User: The target is a DUF5063 domain-containing protein from Gammaproteobacteria: MSPQIEELQALARNYCELVESLQEGNTQWLQEVAGLLPRLHAAVAALNLPTPRNCHYTAADLDARFELYTYLRQLLGERDSYWMEYDVAGDGQSMSGSLADDLTDIYCELKSGLNMLDGHPQRAVEGWHLGFHLHWGQHLLDAERHLYDLNARNQLAT

The starting minibinder is: SYVLAQLIQFSKHFIEVIEELEEAIKNGDSPKEIEKLIDAVEYFARKVRRISRDLYREFKAEYLQ

How does it sit on the target?

Model: All structures and binding outcomes here are computed, not measured. The binder uses two helices. On the first, Y2 and Q6 hydrogen-bond to target E109, while F10 and H13 lie against target L62. On the second, Y43 and F44 meet target F66, and K47 pairs with target D101 and D105. Each mutant is compared with the parent, the best design so far, and its edits carry forward only if it ranks better.

User: What happens with Y to R at binder position 2 and F to Y at 44?

Model: Predicted binding is reduced. R2 forms a salt bridge with target E109 but gives up the ring's contacts with G131 and L134. Y44 keeps its packing and adds a hydrogen bond to the backbone of target L62. The lost ring may be the cost, though neither edit is isolated.

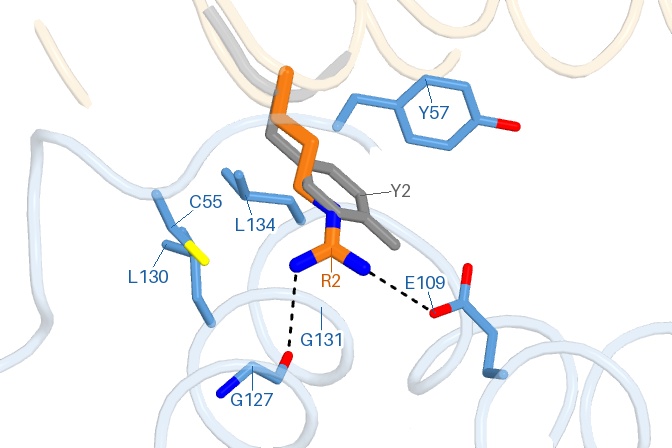
Y to R at position 2 near target Y57, E109 and L134, with the old side chain gray, the new orange and target residues blue. In every panel, a dashed line is a polar contact in that particular model; the description keeps to bonds found in a majority of the models.

User: And E to L at position 58?

Model: Predicted binding is unchanged. Glutamate rests against target L134, whereas leucine only grazes it, so the added hydrophobicity seems to find little use.

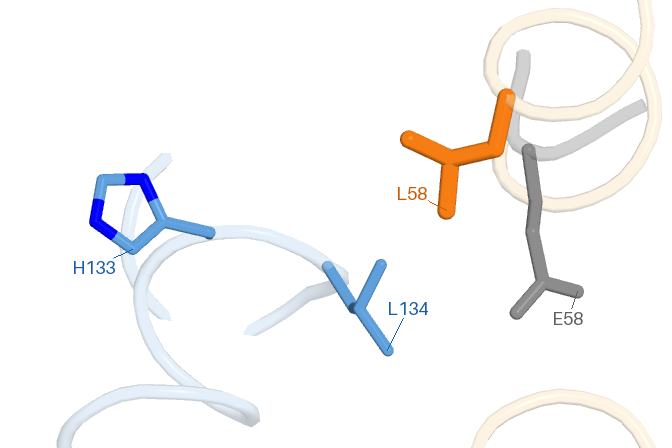
E to L at position 58, beside target H133 and L134.

User: What about Y to W at position 43?

Model: This mutant ranks worse. Tyrosine hydrogen-bonds to target R65 and D101, and tryptophan keeps only the D101 bond. Binder F44 also loses target F66, and binder K47 loses target H139, suggesting that the larger ring unsettles its neighbors.

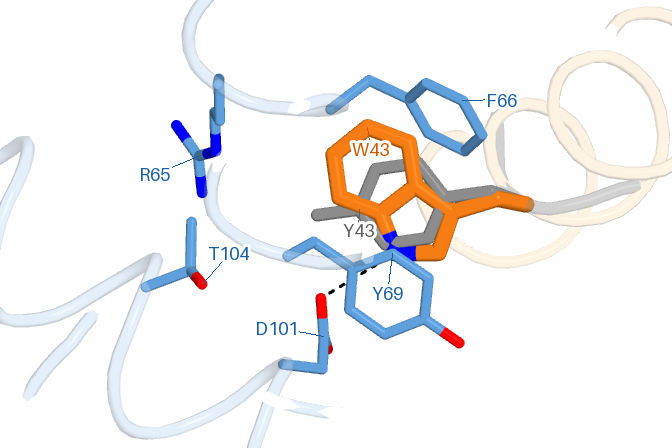
Y to W at position 43, among target R65, F66, Y69 and D101.

User: Y to M at position 43, together with F to W at 44?

Model: Computed binding goes down sharply. M43 still touches target F66 and Y69 but lacks tyrosine's hydrogen bonds. W44 keeps target L62 and loses F66, while binder H13 loses its bond to target D63. Either edit could contribute.

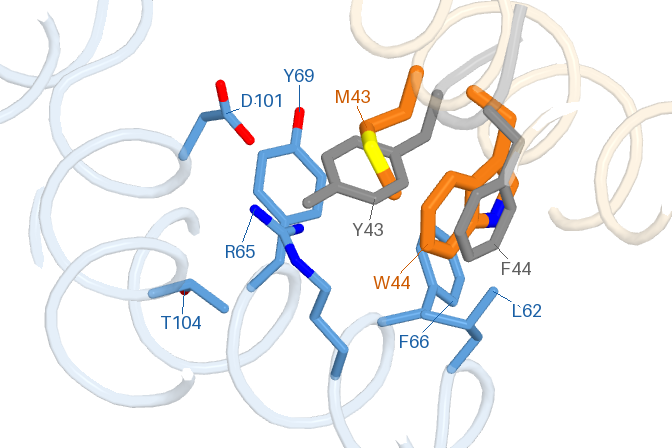
Y to M at position 43 and F to W at 44, with target L62, R65, F66 and D101.

User: How does H to I at position 13 fare?

Model: It is expected to be a much weaker binder. Histidine lies against target L62 and hydrogen-bonds to D63, a bond that isoleucine's side chain cannot make. That may explain the drop, but the mutant cannot be placed reliably, so its contacts are unknown.

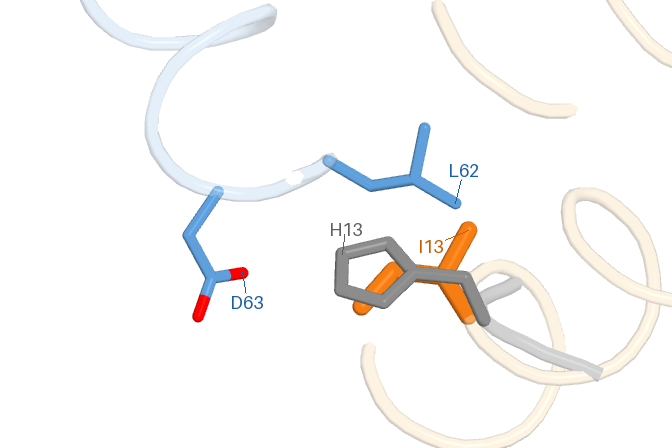
H to I at position 13, near target L62 and D63.

User: And R to T at position 53?

Model: It ranks about the same. Threonine keeps the contact with target Y86 and drops the hydrogen bond to Q93, which therefore looks dispensable.

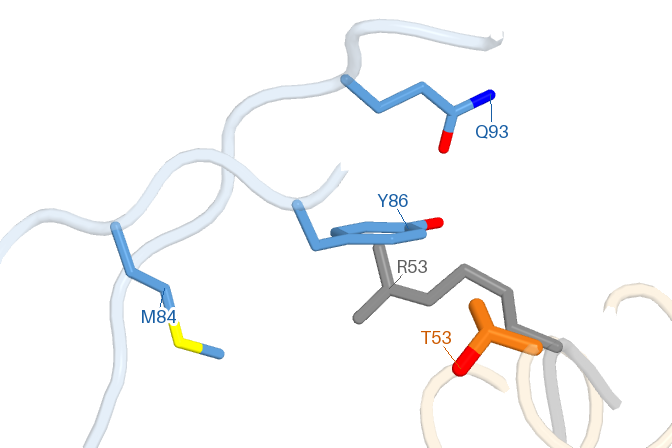
R to T at position 53, near target Y86 and Q93.

User: What about V to L at position 3 with E to K at 16?

Model: The pair outperforms the parent in silico and carries forward. The longer leucine settles against target L134, which valine only brushed. K16 forms a salt bridge with target D63, where glutamate had no stable partner. Both are plausible gains, and their shares cannot be separated.

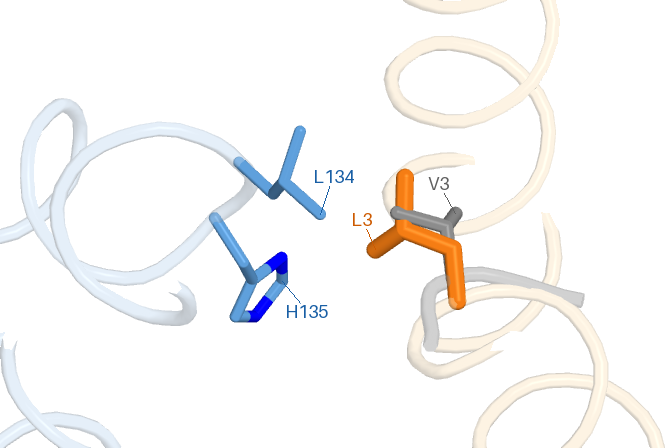
V to L at position 3, beside target L134 and H135.

User: Now R to K at position 46, K to E at 47, R to K at 53 and E to D at 58?

Model: Computed binding stays about level. Binder position 46 loses its hydrogen bond to target Y69, while 53 and 58 still touch target Y86 and L134. Position 47 trades salt bridges with target D101 and D105 for one with R65, though it remains near both acids. New salt bridges, from binder R50 and K60 to target D102 and D87, may offset the losses.

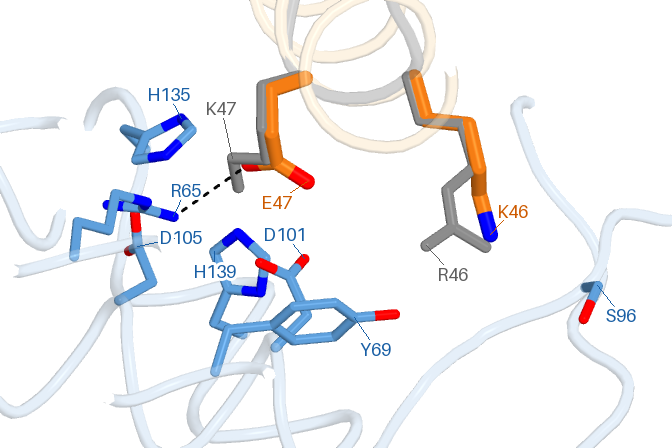
K to E at position 47 and R to K at 46, with target R65, Y69, D101 and D105.

User: L to Y at position 3 and I to Q at 51?

Model: This mutant underperforms in silico. Y3 adds a hydrogen bond to the backbone of target L134, but binder Y2 loses target L130 and G131. Position 51 hardly reaches target H135 with either residue. The bulkier Y3 may displace its neighbor, although Q51 could also matter.

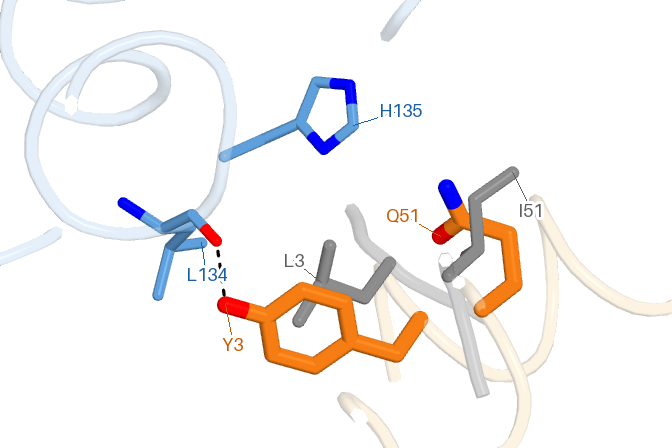
L to Y at position 3 and I to Q at 51, near target L134 and H135.

User: What does E to D at position 58 do alone?

Model: Predicted binding is essentially unchanged. The shorter acid still reaches target L134, so length appears to matter little here.

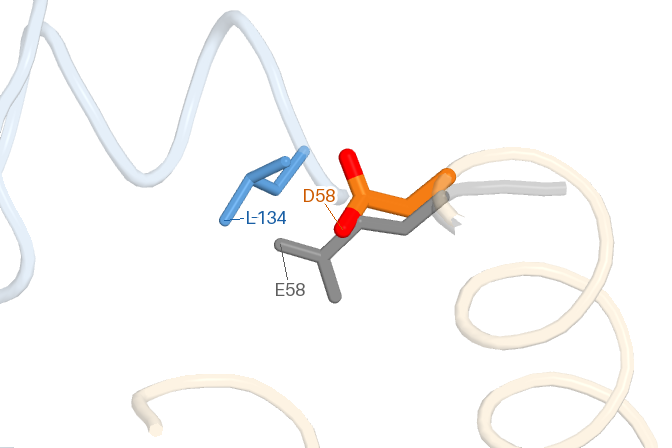
E to D at position 58, beside target L134.

User: How about F to W at position 44, R to I at 49, R to T at 50 and R to I at 53?

Model: Computed binding goes down. W44 again loses target F66, this time touching R65. I49 loses a faint contact with target M95, T50 gives up target H139 and D142, and I53 lies against target Y86 and V88. Binder Q9 also loses hydrogen bonds. Tryptophan may fit poorly, but the cause is not isolated.

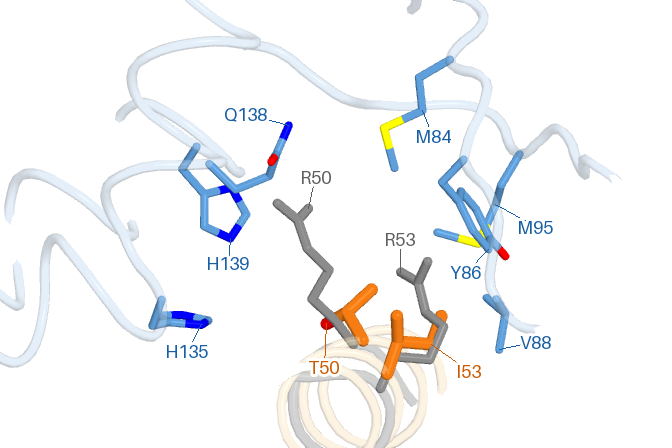
R to T at position 50 and R to I at 53, with target Y86, V88, M95 and H139.

User: And R to E at position 50?

Model: Predicted binding is improved, and E50 joins the parent. Glutamate hydrogen-bonds to target H139, which arginine only leaned against. Yet it loses the salt bridge to target D142 and sits near the like-charged D101, so the contacts do not fully explain the gain.

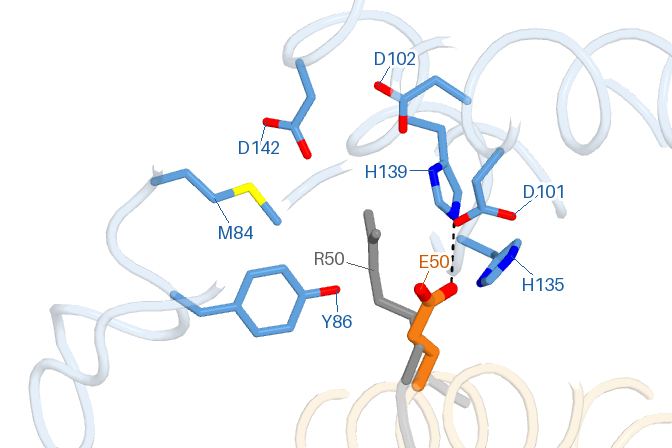
R to E at position 50, among target D101, H139 and D142.

User: What of F to W at position 10, H to W at 13, Y to M at 43 and R to W at 46?

Model: It ranks far worse. In the parent, F10 lies against target L62 and R65, and the other residues hydrogen-bond to target D63, R65, D101 and Y69. The mutant has no dependable placement, so crowding and lost polar contacts are only plausible explanations.

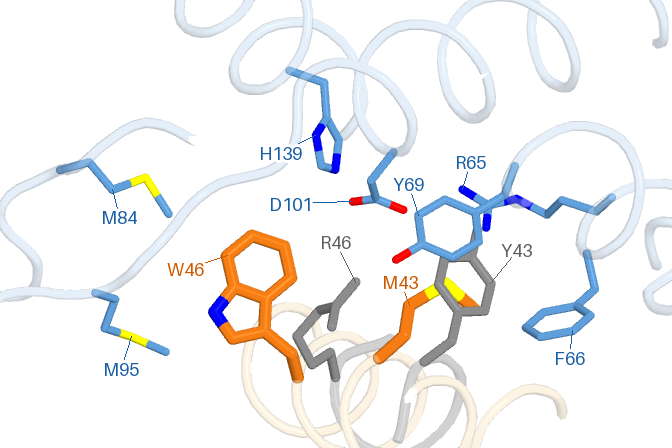
Y to M at position 43 and R to W at 46, with target R65, F66, Y69 and D101.

User: Q to F at position 9, K to F at 36, A to M at 40 and Y to V at 43?

Model: Predicted binding is greatly reduced. The edits remove the hydrogen-bonding groups of Q9 and Y43 and the charge that pairs K36 with target E67. They also add bulk where A40 meets target F66. Any of these might hurt, but the modelled arrangement is too uncertain to show new contacts.

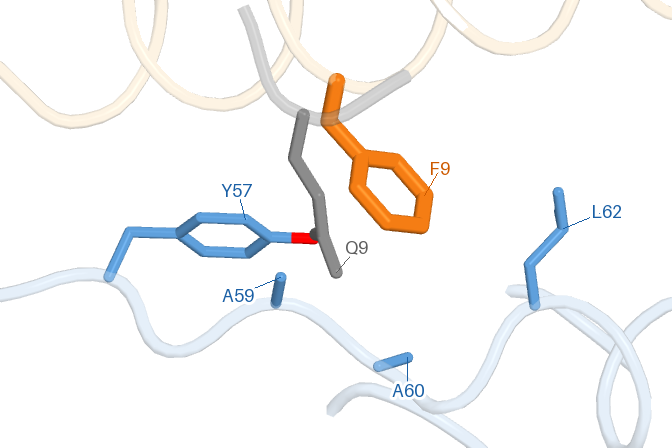
Q to F at position 9, near target Y57, A59, A60 and L62.

User: And just K to H at position 36?

Model: The ranking barely moves. Histidine stays against target F66 without the salt bridge to E67, suggesting that this bridge adds little.

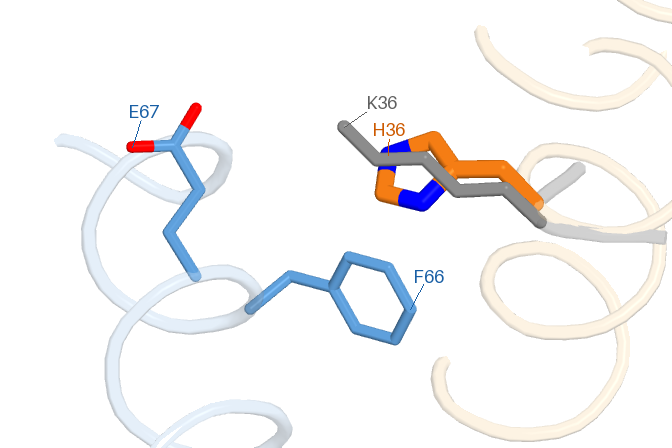
K to H at position 36, beside target F66 and E67.

User: What about A to D at position 5, Q to M at 6, D to E at 54 and E to R at 62?

Model: This is expected to be a stronger binder and becomes the parent. D5 adds hydrogen bonds to target H56 and the Y57 backbone. M6 gives up the bond to target E109 but lies against both Y57 and H135. E54 preserves the bond to target H135, and position 62 has no lasting target contact either way. The first-helix edits look the likeliest contributors, though none is tested alone.

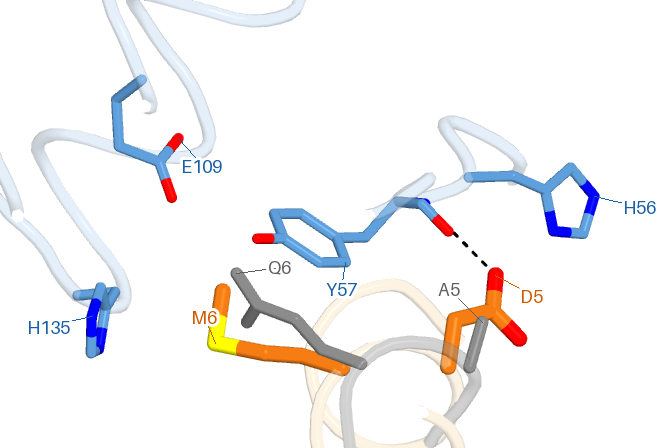
Q to M at position 6 and A to D at 5, with target H56, Y57, E109 and H135.

User: M to Y at position 6, Q to M at 9, D to E at 39 and E to Y at 54?

Model: The mutant underperforms its parent in silico. Y6 bonds to target E109 but leaves Y57. M9 touches target L62 in place of glutamine's hydrogen bonds to the Y57 and A59 backbone. E39 keeps the salt bridge to target R73, while Y54 touches target H135 without bonding to it. The lost hydrogen bonds may together outweigh the new packing.

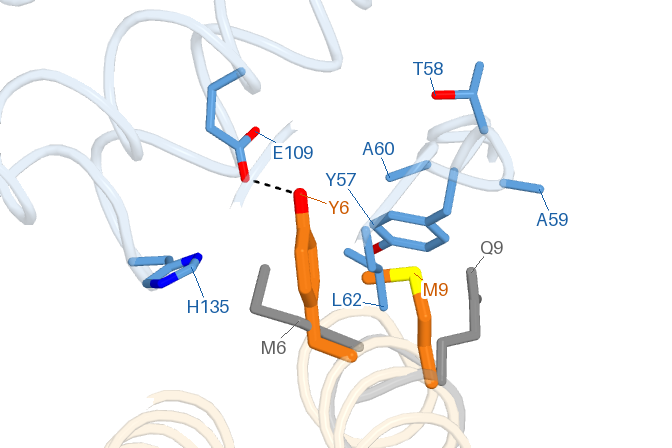
Q to M at position 9 and M to Y at 6, with target Y57, A59, L62 and E109.

User: Which design comes out best overall?

Model: The best design is: SYLLDMLIQFSKHFIKVIEELEEAIKNGDSPKEIEKLIDAVEYFARKVREISRELYREFKARYLQ

It carries L3, D5, M6, K16, E50, E54 and R62, ranks far better than the start, and has a confidently predicted interface.

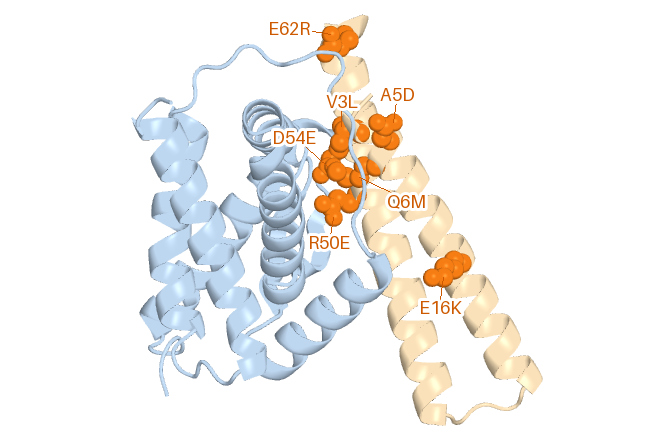
The whole final complex, with the target pale blue, the binder pale orange and side chains that differ from the start as orange spheres.

User: So what does this target want from a binder?

Model: The predictions favor a snug core over target L62 and F66, edged with hydrogen bonds. The clearest evidence is for binder H13, which bonds to target D63, and binder Y43, which bonds to target R65 and D101. Binder F10, A40 and F44 complete that core, though they are edited only in combinations.

Along the first helix, they favor an aromatic Y2 and hydrophobic L3 and M6 against target Y57, L134 and H135. Polar D5 and Q9 suit the target's loop from H56 to A59, and positive K16 suits target D63. These preferences also come from grouped edits. On the second helix, glutamate is favored over arginine at binder position 50, near target H139, while positions 36, 53 and 58 tolerate the single edits tried.

The predictions argue against enlarging the core rings to tryptophan, and against trading the hydrogen-bonding side chains at binder positions 9, 13 and 43 for purely hydrophobic ones.